Substitutions in a nanobody against a hemerythrin-like protein

The target is a hemerythrin-like domain-containing protein from Nitrospirota.

Target sequence, possibly one domain of the protein: MKTKRSSRPSFTEQDTLVTPTTPMLEQHFEEILEAVEEIHNLSAALRVIPLDDKNRDEYEGRLYAALTHLDHHVKPAIKEWDRVVDRMPED

Starting nanobody, numbered sequentially along the chain: EVQLVESGGGLVQPGGSLTLSCAASGFTVSTYTMAWYRQAPGKKRELVAYIFSDGFPDYMKSVKGRFTISRDNAKNSVYLQMNSLRAEDTAVYYCAAYTRSSVDAYWGQGTLVTVSS

This is the structural model for those sequences.
């Protein structure tokens, strides 16, 4: 029995980070979250290894790649978000 | 079992071109960031180029404009097209897959590129 009074259908909360959304917007957020998790994990590792550790250059390279991953998706995500808002019915 | 196998290395003259391949098994290349690293004799392993899961590529400054990373999902493979090769590009080249849950990566065994007259 459905008792919800919603003006927008919700399919599941696990599948959608924002409402309203598009597949492109959800993909941007997934990539952003992956990059943020990588930045967090790499930063934590770099804080505890010695400055002369042989893995340092490898981890710093991966950290740089994670930053560029984030950079690639942030502006497009904002642009797609604005596009979705612009096509929403006002009022 | 996860496995990455690089191929295509060899001897090439300065200014020449070479294509490296990385064949993956045990996972789908389009679900991870795939990267090429290289290690010259006596030096630490360094990042060269990478391709994100959505297919967007990027490059370290030293190779940008000369190298191209690409992916073939049907062959579950990643490629590195190397043009305008220089002596300083001489290294063992490694394919890597970044794991999502840790700083660990899957690594291939490497393929040697020698740029010499």
């Amino acid at each position: 029995m459905k008792t919800k009074r919603s003006s927008r259908p919700s399919f599941t909360e696990q599948d959608t980070l924002v409402t309203p959304t598009t597949p492109m917007l959800e993909q941007h957020f997934e990539e952003i979250l992956e990059a943020v998790e990588e930045i967090h994990n790499l930063s934590a590792a770099l804080r505890v290894i010695p400055l002369d550790d042989k893995n340092r250059d490898e981890y710093e390279g991966r950290l740089y790649a994670a930053l560029t991953h984030l950079d690639h998706h942030v502006k497009p995500a904002i642009k797609e978000w604005d596009r979705v808002v612009d096509r929403m019915p006002e009022d | 079992e996860v496995q990455l196998v690089e191929s295509g290395g060899g001897l090439v003259q300065p200014g020449g071109s070479l294509t490296l391949s990385c064949a993956a098994s045990g996972f789908t290349v389009s679900t991870y960031t795939m990267a090429w690293y290289r290690q010259a004799p006596g030096k630490k392993r360094e990042l060269v180029a990478y391709i994100f899961s959505d297919g967007f590529p990027d490059y370290m400054k030293s190779v940008k404009g000369r190298f191209t990373i690409s992916r073939d999902n049907a062959k579950n493979s990643v490629y590195l097209q190397m043009n305008s090769l220089r002596a300083e590009d001489t290294a063992v080249y490694y394919c890597a897959a970044y794991t999502r849950s840790s700083v660990d990566a899957y690594w291939g065994q490497g393929t040697l590129v020698t740029v010499s007259s």

Nothing here is measured: the structures and the effects on binding all come from computational prediction.

The first step is Ser53Trp, in the nanobody's CDR2 loop, where the serine has no steady contact with the target. The variant's predicted grip is about as tight as before. The tryptophan lies against target Glu31 and Glu34 and hydrogen-bonds to Glu34. Elsewhere, binder Arg45 meets target Asp57, while binder Val103 leaves target Leu42. New contacts evidently need not add up to a gain. The starting design remains the reference, meaning the best design so far, on which each substitution is made.

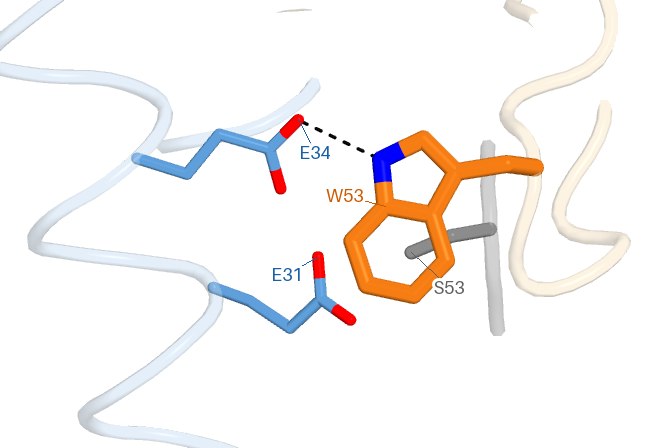
Ser53Trp beside target Glu31 and Glu34, with the old side chain in gray, the new one in orange and target residues in blue. Each close-up shows one of several predicted models, with close polar atoms joined by dashes; the text counts only contacts that most of the models share.

Phe56Asn replaces a CDR2 ring that rests against target His72. Versus the reference, this variant is predicted to be the weaker binder. It cannot be placed reliably on the target, so its contacts are unknown. A small polar amide is probably a poor replacement for the broad surface that phenylalanine offers the histidine.

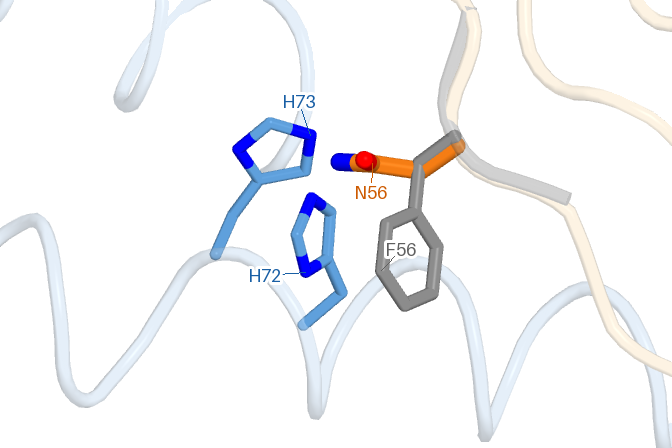
Phe56Asn overlaid on the reference pose, with target His72 and His73.

Tyr98Ala cuts back a CDR3 side chain that leans on target Arg62. Evaluated for its effect on binding, it receives an unfavorable prediction. No dependable bound arrangement emerges. Aromatic rings pair well with the flat, positively charged end of arginine, and a methyl group likely leaves it uncovered.

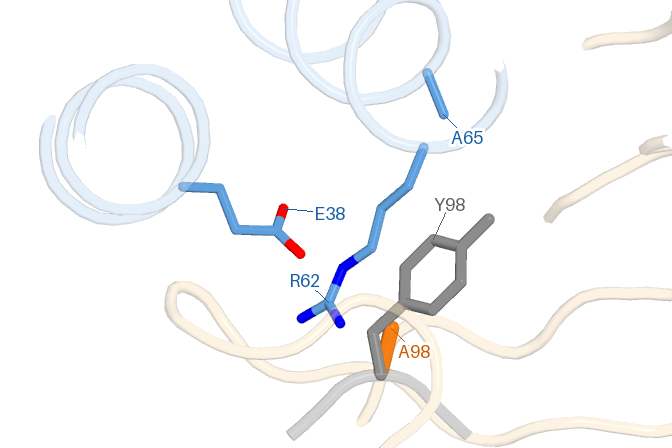
Tyr98Ala overlaid on the reference pose, with target Glu38, Arg62 and Ala65.

Tyr50Arg changes a CDR2 residue that sits against target Ala65 and hydrogen-bonds to target Thr68. The modelled interface is plausibly less stable afterward, and the nanobody's position becomes uncertain. A flexible, charged side chain may be ill suited to these small, uncharged partners.

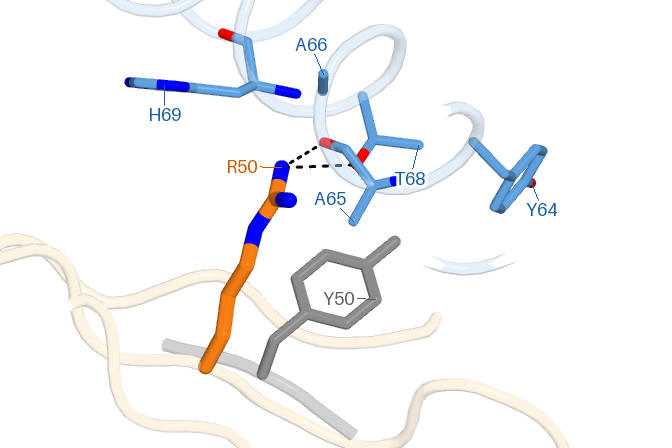
Tyr50Arg with target Tyr64, Ala65, Thr68 and His69.

Ser102Lys lengthens a CDR3 residue whose backbone hydrogen-bonds to target Arg62. The calculations indicate that it disfavors complex formation, and they yield no trustworthy geometry. Lysine has the same backbone as serine, so the likely difficulty is added bulk or positive charge near the arginine.

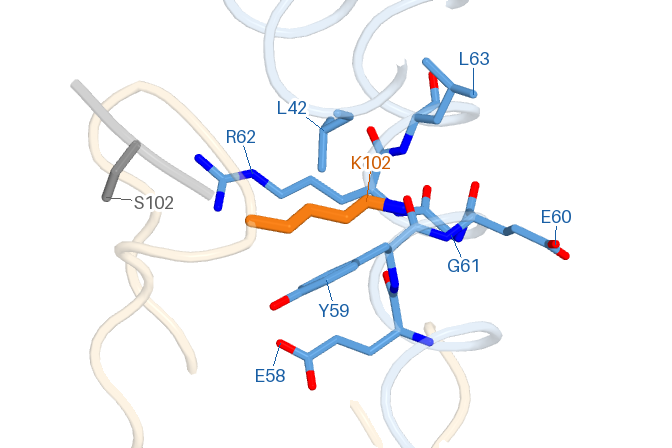
Ser102Lys overlaid on the reference pose, with target Leu42, Glu58, Tyr59 and Arg62.

Tyr98Trp enlarges the CDR3 ring that lies against target Arg62. Introduced into the reference, it produces a predicted gain in binding. The tryptophan keeps the arginine contact and also reaches target Ala65, although binder Tyr37 loses its hydrogen bond to the backbone of target Glu58. Together with the alanine result, this suggests that the site rewards a broad aromatic face. Tyr98Trp is carried forward in the new reference.

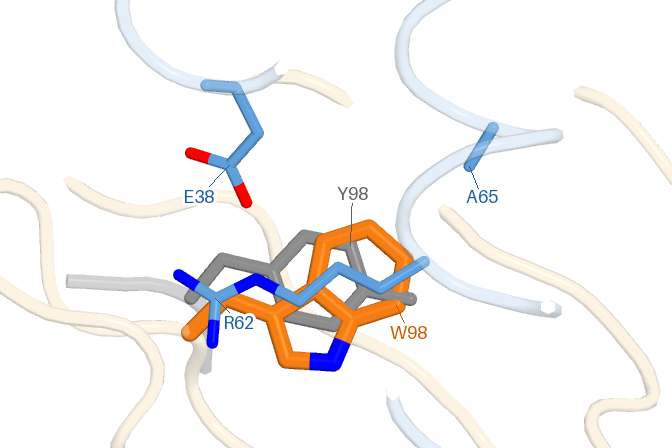
Tyr98Trp with target Glu38, Arg62 and Ala65.

Ser53Gly removes a CDR2 side chain that, in this reference, just grazes target Glu31 and Glu34. The computed grip is essentially no tighter or looser than before. Glycine makes no lasting contact. With both tryptophan and glycine tolerated, position 53 appears to contribute little, and the serine stays.

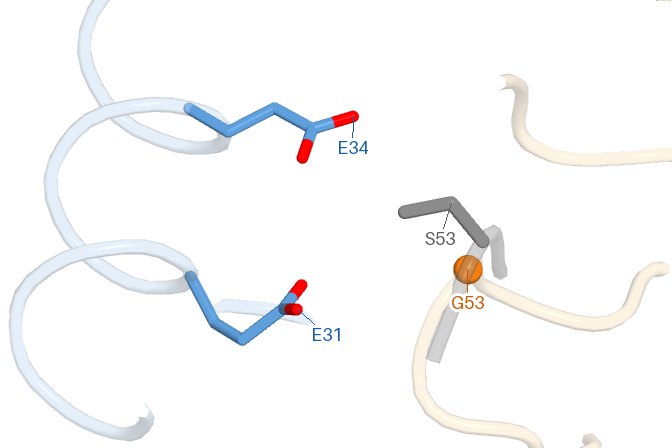
Ser53Gly with target Glu31 and Glu34.

Asp54Tyr alters a CDR2 residue that hydrogen-bonds to target His73 and lies against target Glu31, close to its like charge. Versus the reference, the variant is expected to be a much weaker binder. Its placement is unresolved. Removing a repulsion between acids looks attractive, but the large ring may cost more to accommodate than that relief is worth.

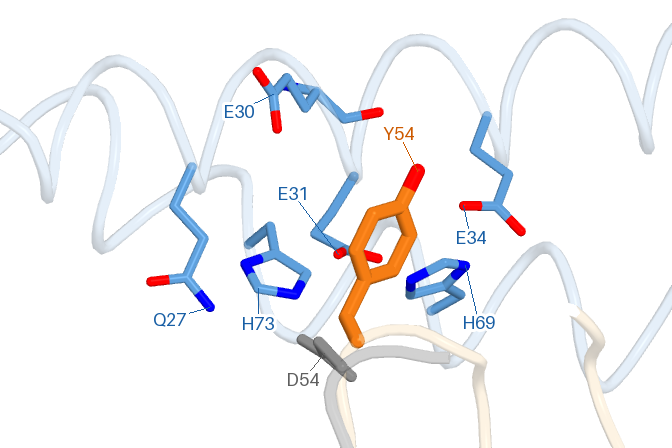
Asp54Tyr overlaid on the reference pose, with target Glu31, Glu34, His69 and His73.

Phe52Asn puts an amide in place of the CDR2 ring that contacts target His69. The computed call on binding is strongly unfavorable. The variant finds no convincing position on the target. As at binder position 56, the inference is that this histidine-bearing stretch of helix is better covered by a ring than by a short polar group.

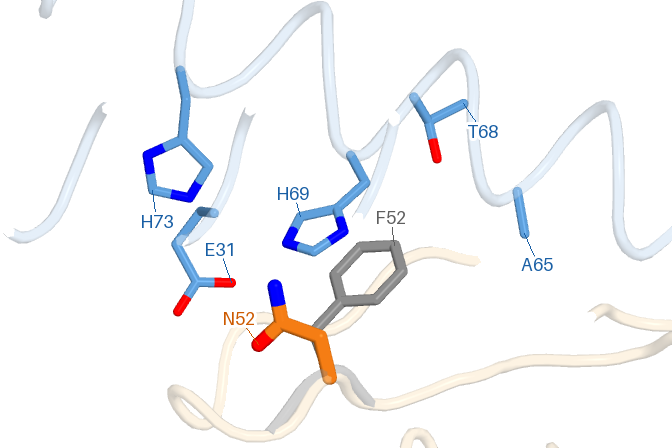
Phe52Asn overlaid on the reference pose, with target Ala65, Thr68 and His69.

Arg100His shortens a CDR3 residue that forms a salt bridge with target Glu34 in the starting design but now only brushes target Glu34, Glu37 and Asn41. The predicted interface is far more stable. The histidine settles against target Glu34 and Glu38. In the binder's framework, Tyr37 gains hydrogen bonds to the target backbone at Glu58 and Arg62, and binder Arg45 gains one to the backbone of target Lys54.

Some contacts go: binder Trp98 leaves target Ala65, binder Val103 leaves target Leu42, and the backbone of binder Thr99 releases target Arg62. A compact ring may fit here better than a long arginine and let the whole nanobody seat more closely, even though charge alone would recommend arginine among glutamates. Arg100His joins Tyr98Trp in the reference.

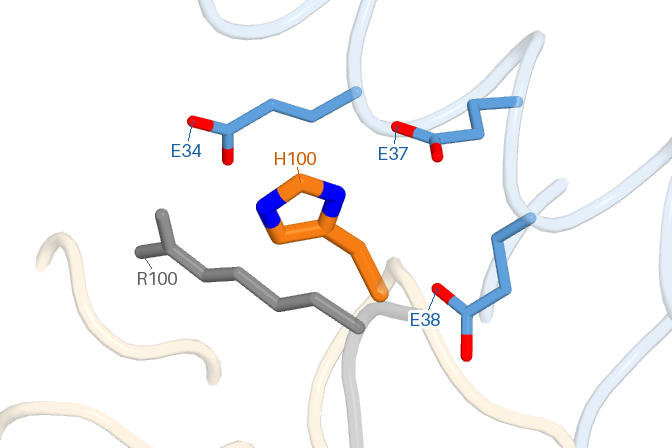
Arg100His with target Glu34, Glu37 and Glu38.

Ala105Pro changes a CDR3 residue in only glancing contact with target Glu58 and Arg62. The calculations indicate that it strongly disfavors complex formation. Proline presses against both residues, but binder Tyr37 loses its bond to the target Arg62 backbone, and binder Val103 comes away from target Asn41 and Tyr59. Its extra bulk and constrained backbone may displace the loop.

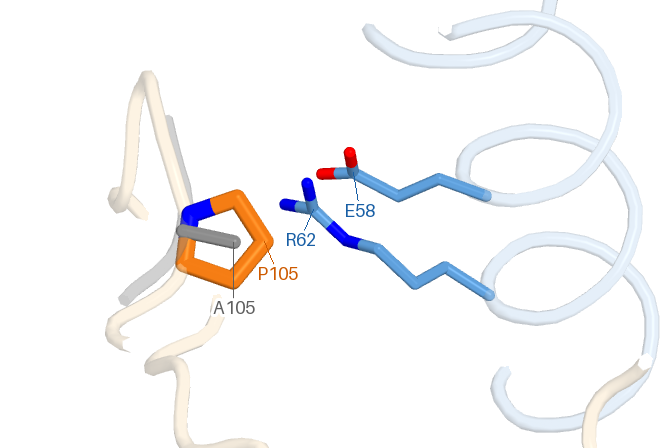
Ala105Pro with target Glu58 and Arg62.

Trp98Asp replaces the CDR3 ring that covers target Arg62 and now also hydrogen-bonds to target Glu38. Introduced into the reference, it produces a large loss in predicted binding, with no reliable structure for the complex. Aspartate could in principle pair with the arginine, but it gives up the aromatic face and probably brings negative charge near Glu38.

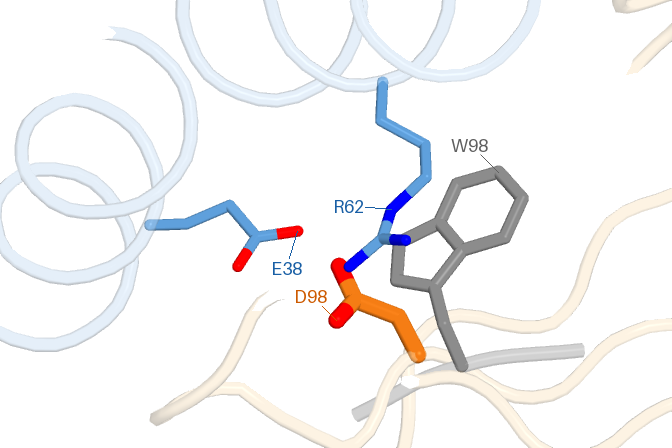
Trp98Asp with target Glu38 and Arg62.

Asp54Ser trims the CDR2 acid, which still adjoins target Glu31 and now hydrogen-bonds to target His69 and His73. The modelled grip is about the same as before. Serine makes neither bond and only skims Glu31. Lost bonding and relieved repulsion may roughly cancel, which would make size the likelier problem with tyrosine. The reference keeps Asp54.

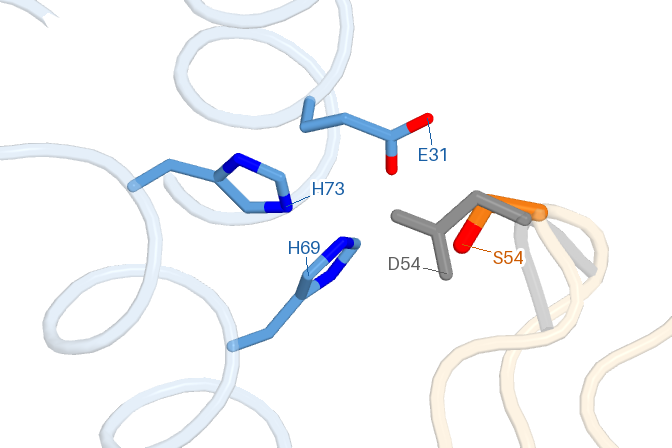
Asp54Ser with target Glu31, His69 and His73.

Ala105Asn places a polar group where the CDR3 alanine lightly touches target Glu58 and Arg62. Against the reference, the variant is predicted to bind far more weakly. Asparagine hydrogen-bonds to both residues, yet the framework loses hydrogen bonds, from binder Tyr37 to target Arg62 and from binder Arg45 to target Lys54 and Asp57. The local gain seems to come at the expense of the wider fit.

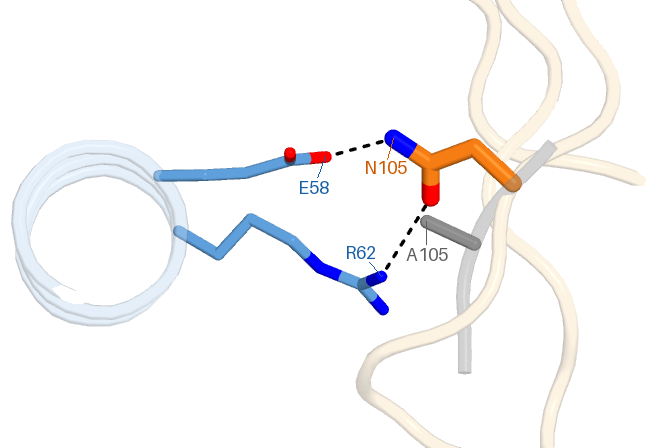
Ala105Asn with target Glu58 and Arg62.

Ala105Phe swaps the same methyl group, at the edge of target Glu58 and Arg62, for an aromatic ring. The predicted effect on binding is strongly unfavorable. The ring lies against target Glu58, Tyr59 and Arg62. Binder Arg45 gains a salt bridge to target Glu58, and the backbones of binder Thr99 and Asp104 bond to target Arg62, while binder Trp107 loses its hydrogen bond to target Glu58. These contacts do not explain so large a loss. Still, proline, asparagine and phenylalanine are all larger than alanine, which suggests limited room.

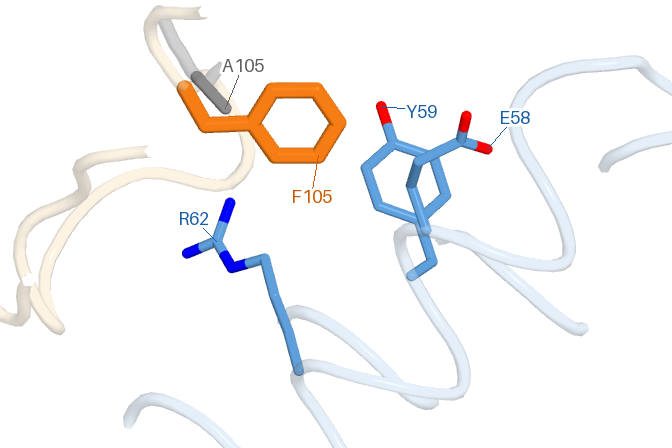
Ala105Phe with target Glu58, Tyr59 and Arg62.

Pro57Thr changes a CDR2 residue that has no consistent contact with the target. The computed interface is plausibly more stable. Threonine has no such contact either, but its neighbors gain some: binder Asp54 closes against target His69, and binder Phe56 against target Thr68 and His69. Binder Met60, meanwhile, leaves target Tyr64. Releasing proline's backbone constraint may let the loop follow the helix more closely. Pro57Thr is carried forward.

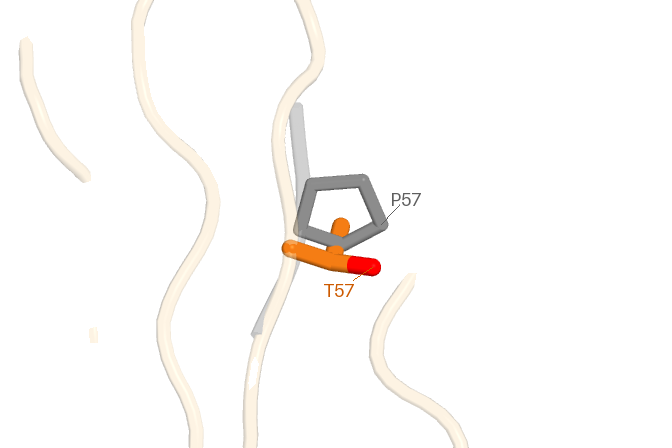
Pro57Thr, with no target residue near enough to be drawn.

Phe52Asn is now made in the Thr57 reference, where the ring rests on target Ala65 and His69. The calculations indicate that it disfavors complex formation, though less severely than before. Asparagine touches and hydrogen-bonds to His69, and binder Tyr37, Leu47 and Tyr50 gain contacts around target Gly61 and Ala65. However, binder Asp54 loses its packing against target His69, as does binder Phe56 against target Thr68. The phenylalanine probably both covers the helix and supports the surrounding loop.

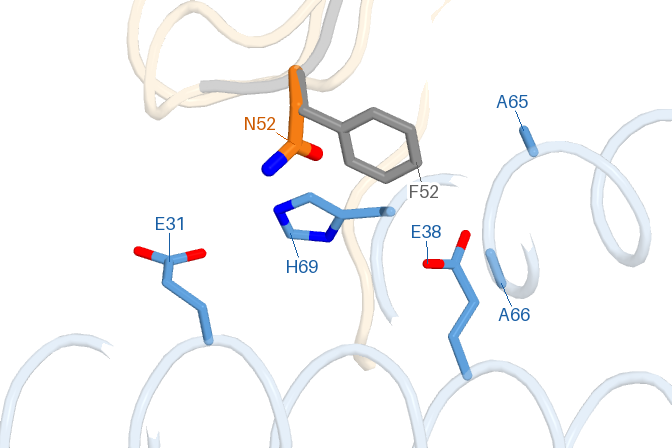
Phe52Asn with target Ala65, Ala66 and His69.

Asp54Tyr is also made in this reference, where the aspartate lies against target Glu31 and His69 and hydrogen-bonds to target His69 and His73. It produces a loss in predicted binding, smaller than at its earlier step. Tyrosine keeps those contacts and adds packing against His73. Binder Leu47 reaches target Ala65, but binder Phe56 slips off target Thr68. The contacts give no clear explanation, although crowding of the loop would fit the results for both tyrosine and serine.

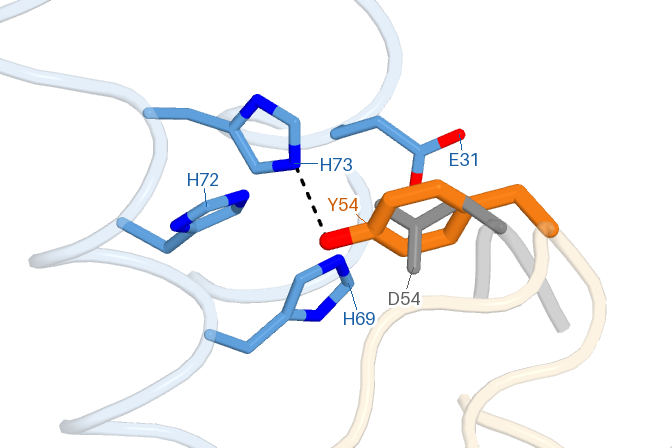
Asp54Tyr with target Glu31, His69, His72 and His73.

Val103Ile extends a CDR3 residue that nestles against target Asn41 and Tyr59 and bonds through its backbone to target Arg62. The expected grip is about unchanged. Isoleucine retains the backbone bond and the Tyr59 contact, and trades target Asn41 for Leu42 and Ala45. Either branched hydrophobic side chain seems to serve, and valine stays.

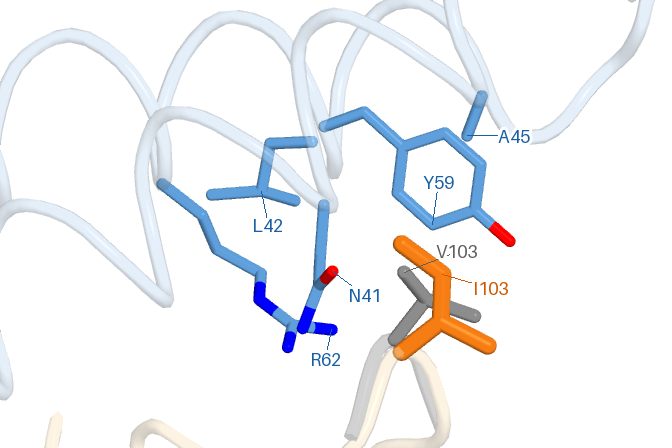
Val103Ile with target Asn41, Leu42, Ala45, Tyr59 and Arg62.

The best design of the series carries Pro57Thr, Tyr98Trp and Arg100His. Its interface is modelled with confidence, and it is predicted to bind far better than the starting nanobody.

Its sequence is: EVQLVESGGGLVQPGGSLTLSCAASGFTVSTYTMAWYRQAPGKKRELVAYIFSDGFTDYMKSVKGRFTISRDNAKNSVYLQMNSLRAEDTAVYYCAAWTHSSVDAYWGQGTLVTVSS

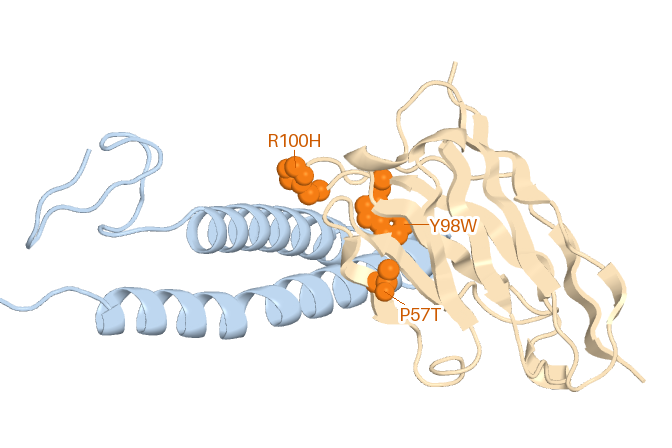
The whole final complex, with the target in pale blue, the binder in pale orange and the side chains that differ from the start as orange spheres.

The predictions favor a binder whose CDR3 surrounds target Arg62. That means a broad aromatic residue at position 98, with tryptophan the best of those tried, and backbone hydrogen bonds from binder Ser102 and from a valine or isoleucine at 103. Histidine is preferred to arginine at binder position 100, against target Glu34 and Glu38. In CDR2, the favored residues are aromatic Tyr50, Phe52 and Phe56, which cover the target helix from Ala65 to His72, with a small aspartate or serine at binder position 54 and threonine rather than proline at 57. Binder position 53 is permissive. The nanobody's framework also contributes, with Tyr37, Lys44, Arg45, Leu47 and Trp107 meeting the target between Lys54 and Arg62, although no substitution tests them.

In the binder, the predictions argue against replacing the interface rings with small or charged residues, against lysine at 102 or tyrosine at 54, and against enlarging Ala105. They favor substitutions that suit the fit of the whole interface over those that merely add local contacts.